# Mutational analysis of a minibinder against SufB

The starting design is a 73-residue minibinder that pairs its first and fourth strands with exposed strand edges of the FeS cluster assembly protein SufB from Verrucomicrobiota, while its C-terminal helix lies against a sheet face. All structures and binding effects described here are computed, and however plausible, none has been measured.

Target sequence: MVLNGRKARGEVLSIALANDGQHQDTGAKMIHNADETSSNIISKSISIGNGRSSYRGMVHIPEHLRGCKNNTECDALLINTNSRTDTFPAITVRGNGNSVQHEASVSKLSAEQIFYMMQRGLSEGEAMSLSVNGFVNDLMKHFPMEYSVELKRLIDLEMEGSVG

Starting design: EVRYRIDVKALPDGTLEVSFSLVDQDGDEFSFTQVVDGRGYGVLFKFTFQDDRFRFEMEIKTDEELEEWWNNR

A model of the two together, with the target as the first chain:
């Protein structure tokens, strides 16, 4: 993505699911090309079994620009002990008054939350599906409804085959 | 839960101020701030989490090296 207009704003939102045996590689390249531009990246990833999710981001703010900002949030949910997540931010920030902030979290699925849901009559797969859907819910609100419905269906199917 | 934050700020003298902080799953905190020469360079961070262990690396790269790294996905 290239930000060419003064005060232009760009946003990249992504969700990736790496099931057992899969390696999902996602990323965004944000090129600032005008003063006071801003970029925002939100990436959520889910890794199941021995699945691997990787994020590669590149942010470039050249020396002659002023007032430019990037914000990146990368959150990962790991379902099983062998699940893996990688994050590779590449940051070039030049010129006074420009900045980049990158925040990330890695969480494992809470055994207490799963146990609680199973005590209420859910199967383990159903409990996991609810947890994953909760993890991505805020981001999915920014997607078109038909895409969100299909993504939720795919998440449910992947969790149906999982044993926690 | 492991959380980390990276802040990179360009300084008037052409250097980069890199701030890193991390809270591991036991609640232990790690942080540093480092100033690196940013003229013609960028910073590549590598974070991996697997088997309840994390690994963090920071590399200083030229613009050409970063572009090559990006293109060799």

Binder strand 1 runs along target Val100 to Val106, and strand 4 along target Thr85 to Ile91. From the binder's helix, Trp69 and Trp70 cover the surface around target Arg56. Below, residues belong to the binder unless assigned to the target.

## Step 1. p.Arg3Gly + p.Phe47Lys

Arg3, in strand 1, rests on target Ser105. Phe47, in strand 4, pairs its backbone with target Thr87 and touches target Val106. The predicted effect is strongly negative, and the starting design is retained. No reliable bound arrangement emerges. Glycine may loosen the strand and lysine may bury a charge, but their effects cannot be separated.

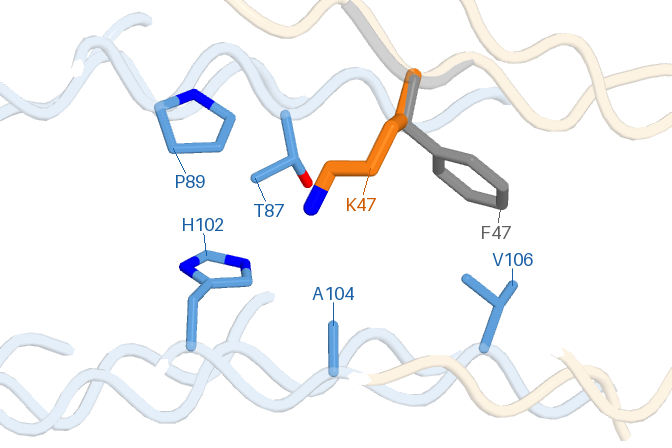
The p.Phe47Lys site, with the old side chain gray, the new one orange, and target Thr87, Pro89, His102, Ala104 and Val106 blue. Each close-up shows one of several predicted models, with close polar atoms joined by dashes; the text goes by what most predictions agree on, which may be fewer bonds.

## Step 2. p.Arg73Met

The terminal Arg73 forms a salt bridge with target Asp25 but lies against the likewise positive target Arg56. The mutation is predicted to improve binding and is carried forward. Methionine contacts target Arg56 and Phe88, and its backbone hydrogen-bonds to that arginine as Trp69 ceases to. Relief of repulsion and added nonpolar contact probably outweigh the lost salt bridge.

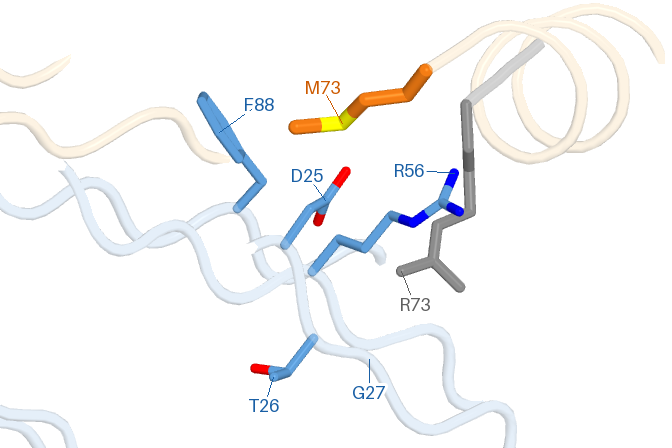
The p.Arg73Met site with target Asp25, Arg56 and Phe88.

## Step 3. p.Ile6His

In strand 1, Ile6 meets target His102 through both backbone and side chain. The calculation strongly disfavors the change. Histidine adds a hydrogen bond to target His102 and reaches target Pro89 and Ile91, while Tyr4 exchanges target His102 for target Thr87. Burying a polar ring and disturbing Tyr4 may cost more than the new contacts return.

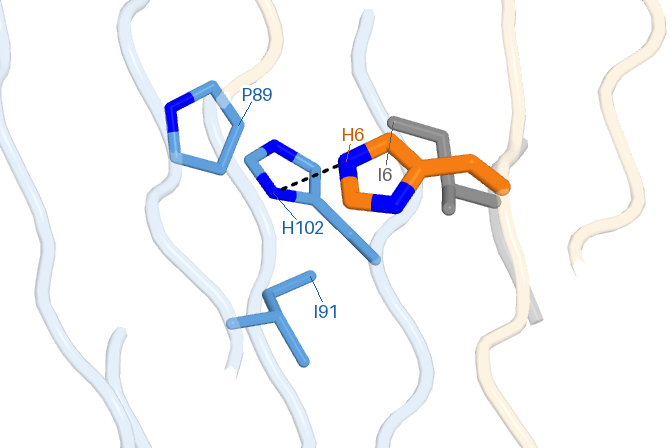
The p.Ile6His site with target Pro89, Ile91 and His102.

## Step 4. p.Ile6Val

The same isoleucine, lying against target His102, is shortened by one carbon. By the model, this variant is less likely to bind. Backbone pairing survives, but the side-chain contact disappears, as does Tyr4's hydrogen bond to target His102. Valine seems too small for the space.

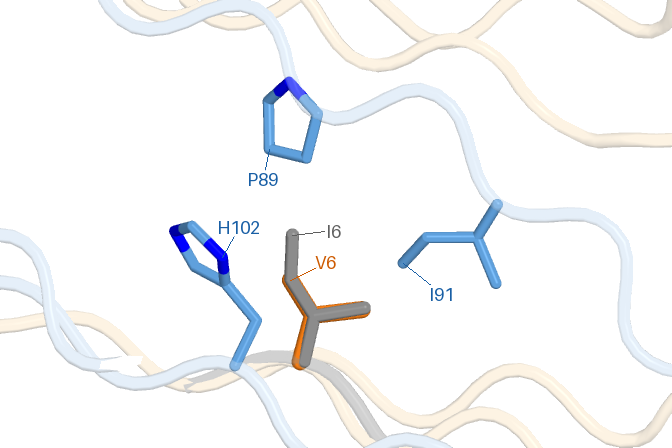
The p.Ile6Val site with target Pro89, Ile91 and His102.

## Step 5. p.Glu1Lys + p.Glu67Gln

Glu1 only grazes target Ser105 to Ser107, while Glu67, in the helix, forms a salt bridge with target Lys29. The predicted effect is neutral, and neither mutation is kept. Lys1 remains peripheral, and Gln67 hydrogen-bonds to target Lys29. That bond may substitute adequately for the salt bridge, although the mutations could also offset each other.

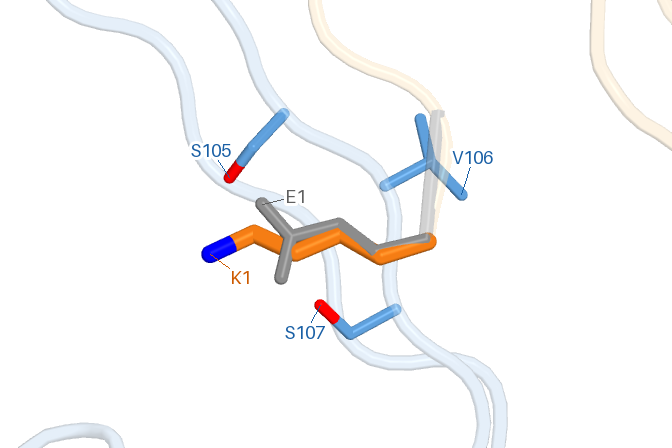
The p.Glu1Lys site with target Ser105, Val106 and Ser107.

## Step 6. p.Phe47Tyr

Phe47, paired with target Thr87 and touching target Val106, receives a hydroxyl group. This is predicted to impair binding severely. Tyrosine keeps the backbone pairing but leaves target Val106, and Tyr4 and Gln50 lose hydrogen bonds to the target. The site may lack room for the longer side chain.

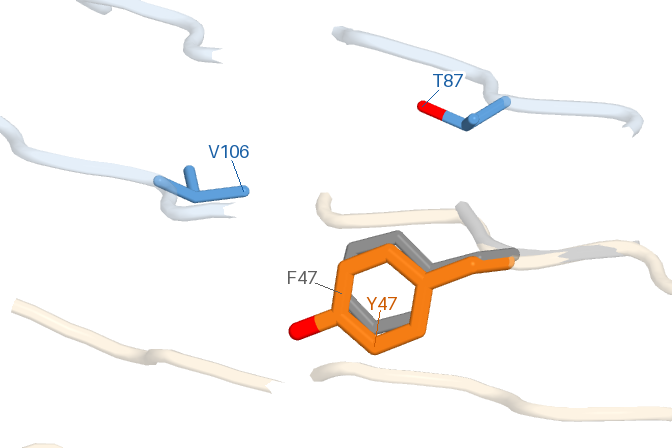
The p.Phe47Tyr site with target Thr87 and Val106.

## Step 7. p.Gly42Ala

Gly42, early in strand 4, makes only glancing contact with target Ile91, Thr92 and Arg94. Alanine is disfavored by the calculation. Its methyl group meets target Thr92 and Leu66 gains contacts, but Trp69 leaves target Ala90 and Asp52 leaves target Lys108. The added bulk may shift how the helix sits.

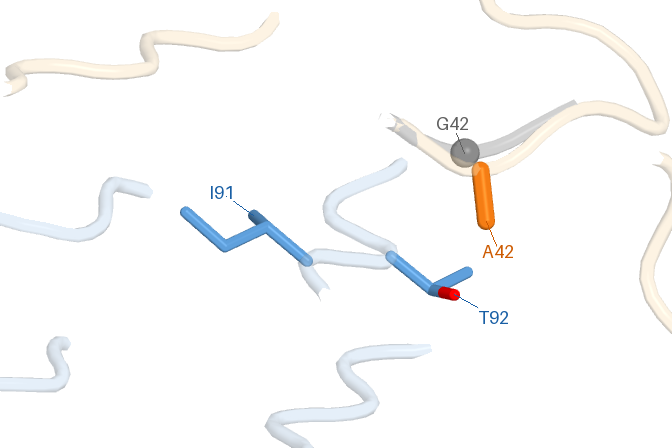
The p.Gly42Ala site with target Ile91 and Thr92.

## Step 8. p.Leu44Phe

Leu44, in strand 4, lies across target Phe88 and Ala90. With phenylalanine, the predicted effect is negative. The ring touches the same partners, while Gln50 and Asp52 lose contacts farther along the chain. Leucine apparently fills this site already, so a larger group may nudge the strand.

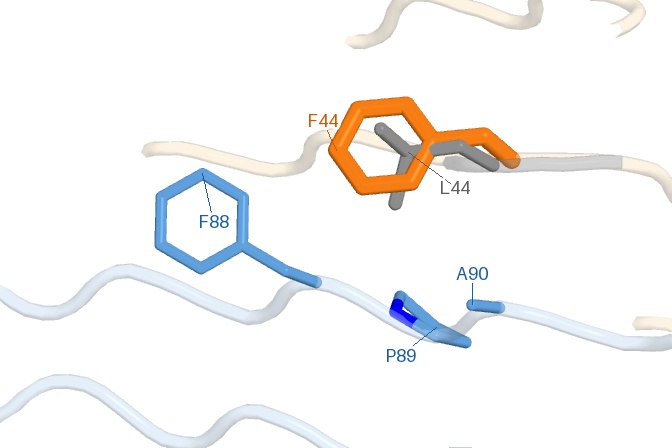
The p.Leu44Phe site with target Phe88, Pro89 and Ala90.

## Step 9. p.Leu16Val + p.Phe47Asn

Leu16, in strand 2, scarcely reaches target Val93, and Phe47 pairs with target Thr87 while leaning on target Val106. The double mutant is more likely to bind, by the model, and becomes the best design so far.

Val16 stays marginal. Asn47 and Tyr4 both gain hydrogen bonds to target Thr87, and Ile6 settles against target Pro89, although some contacts are lost, including Phe45 with target Ile91. A small polar network around the threonine hydroxyl could explain the gain, but neither mutation is tested alone.

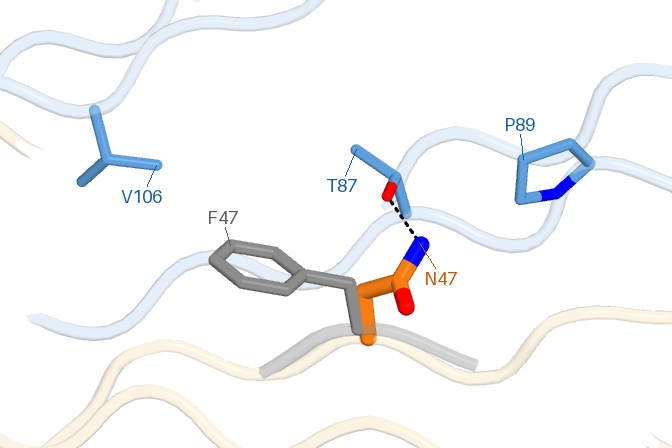
The p.Phe47Asn site with target Thr87, Pro89 and Val106.

## Step 10. p.Phe45Leu

Phe45, in strand 4, pairs its backbone with target Pro89 and rests its ring there. The predicted effect is strongly negative. Leucine preserves both interactions, yet Tyr4 loses target His102 and Ile6 loses target Pro89. The aromatic ring probably also supports these strand 1 side chains.

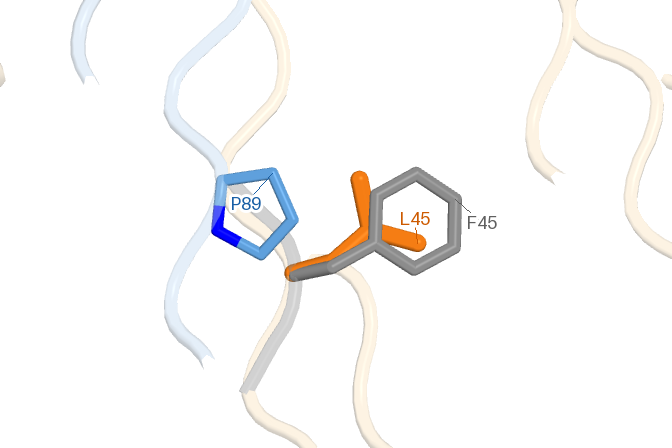
The p.Phe45Leu site with target Pro89.

## Step 11. p.Leu11Asn

Leu11 ends strand 1 and merely brushes target Asn96. The calculation is indifferent to the mutation, which is not retained. Asparagine is equally remote, suggesting that this side chain contributes little to the interface.

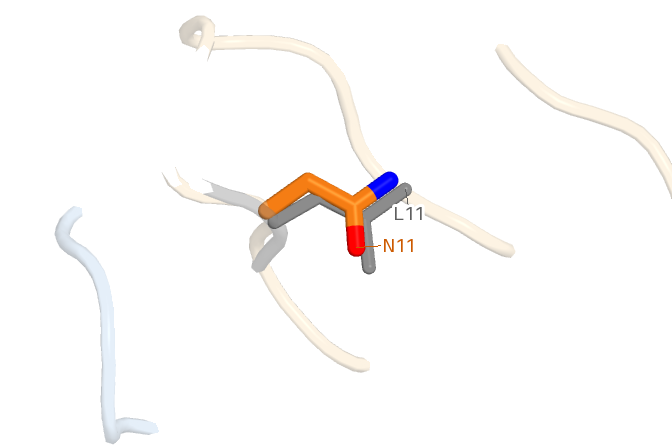
The p.Leu11Asn site, with no target residue near enough to draw.

## Step 12. p.Phe49Leu

In strand 4, Phe49 covers target Leu78 and Val106 and pairs with target Thr85. Leucine is predicted to impair binding. All these partners remain, so the contacts do not explain the result. The smaller side chain may cover the hydrophobic patch less completely.

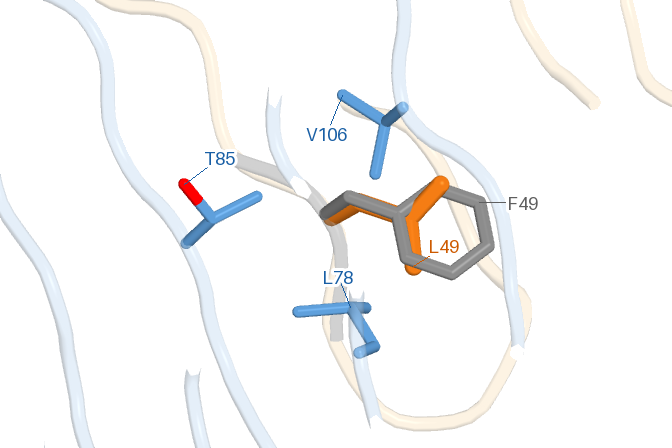
The p.Phe49Leu site with target Leu78, Thr85 and Val106.

## Step 13. p.Asn47Val

Asn47 pairs its backbone with target Thr87 and makes a further hydrogen bond to it. By the model, the valine variant is far less likely to bind. Only the backbone pairing remains, while Tyr4 loses target Thr87 and Ile6 loses target Pro89. Small size alone appears insufficient here, which points to a role for the amide.

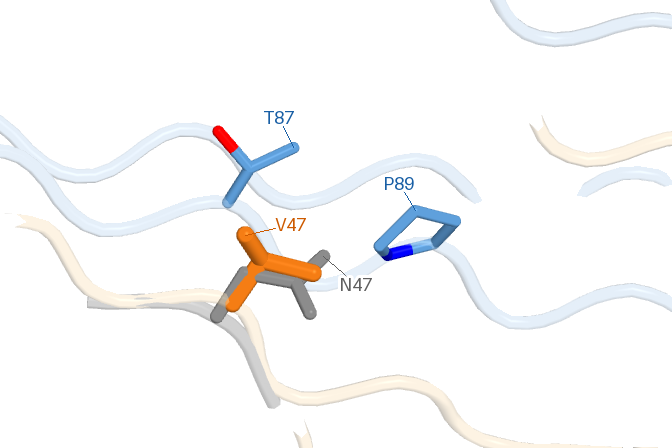
The p.Asn47Val site with target Thr87 and Pro89.

## Step 14. p.Leu11Arg

Leu11, at the fringe near target Asn96, is exchanged for a charged residue. Predicted binding is essentially unchanged, and leucine stays. Arginine finds no new partner, again consistent with a tolerant position.

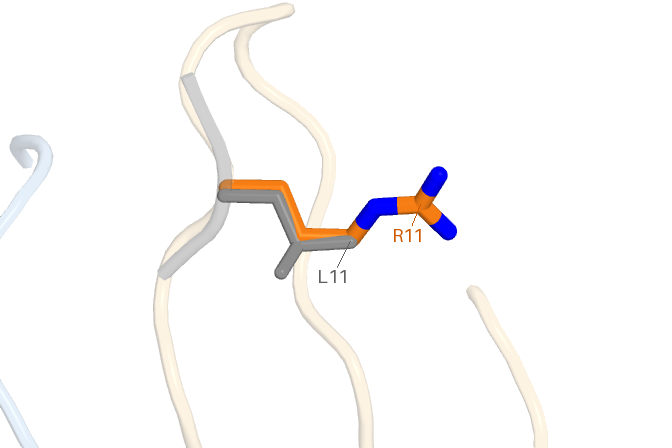
The p.Leu11Arg site, with no target residue near enough to draw.

## Step 15. p.Asn47Tyr

Asn47, hydrogen-bonded to target Thr87, is replaced by a larger polar residue. The calculation strongly disfavors it. Tyrosine retains only the backbone pairing, and Tyr4, Ile6 and Val43 each lose a target contact. Its hydroxyl probably sits too far from the backbone to stand in for the amide, and its ring may crowd the site.

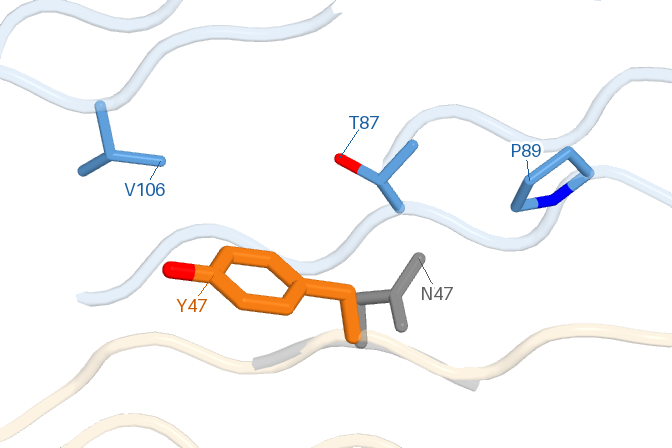
The p.Asn47Tyr site with target Thr87, Pro89 and Val106.

## Step 16. p.Glu1Ser

The N-terminal Glu1 lies loosely beside target Ser105 to Ser107. The predicted effect is positive, and serine joins the best design so far. It now sits against target Ser107. Since lysine brings no evident gain in step 5, compact size may matter more than removal of the negative charge.

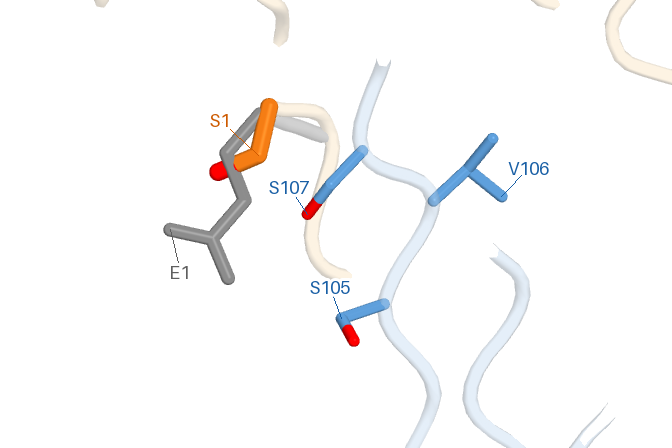
The p.Glu1Ser site with target Ser105, Val106 and Ser107.

## Step 17. p.Val43Asn

Val43, in strand 4, pairs its backbone with target Ile91. Asparagine is predicted to impair binding. The pairing persists and Phe45 and Asn47 gain contacts, but Tyr4, Ile6 and Leu44 lose others. Asparagine favors strands less than valine does and may suit the nonpolar surroundings poorly.

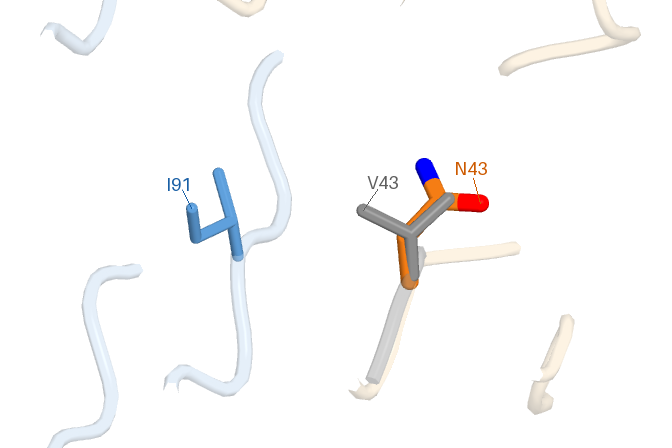
The p.Val43Asn site with target Ile91.

## Final design and target preferences

The best design overall carries p.Glu1Ser + p.Leu16Val + p.Phe47Asn + p.Arg73Met. By the model, it is far more likely to bind than the starting design, and its interface is predicted with confidence.

Final design: SVRYRIDVKALPDGTVEVSFSLVDQDGDEFSFTQVVDGRGYGVLFKNTFQDDRFRFEMEIKTDEELEEWWNNM

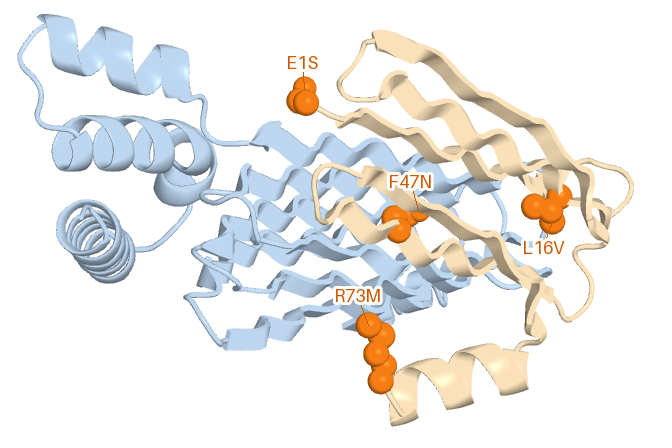
The final complex, with the target pale blue, the binder pale orange, and side chains that differ from the start as orange spheres.

The predictions favor a binder that pairs with both target strand edges and supports them with closely fitted side chains. Ile6 is preferred near target Pro89 and His102, Phe45 on target Pro89, and Phe49 over target Leu78 and Val106. Gly42, Val43 and Leu44 are each favored over the one alternative tried. At position 47, the best design uses a short amide that joins Tyr4 in hydrogen-bonding to target Thr87. The termini do best with a small residue at position 1 and an uncharged, nonpolar one at position 73, beside target Arg56. Trp69 and Trp70 cover the sheet face but are never varied, while position 11 tolerates polar and charged replacements.

The calculations argue against tyrosine or valine at position 47, histidine or valine at position 6, leucine in place of Phe45 or Phe49, asparagine at position 43, and extra bulk at positions 42 and 44.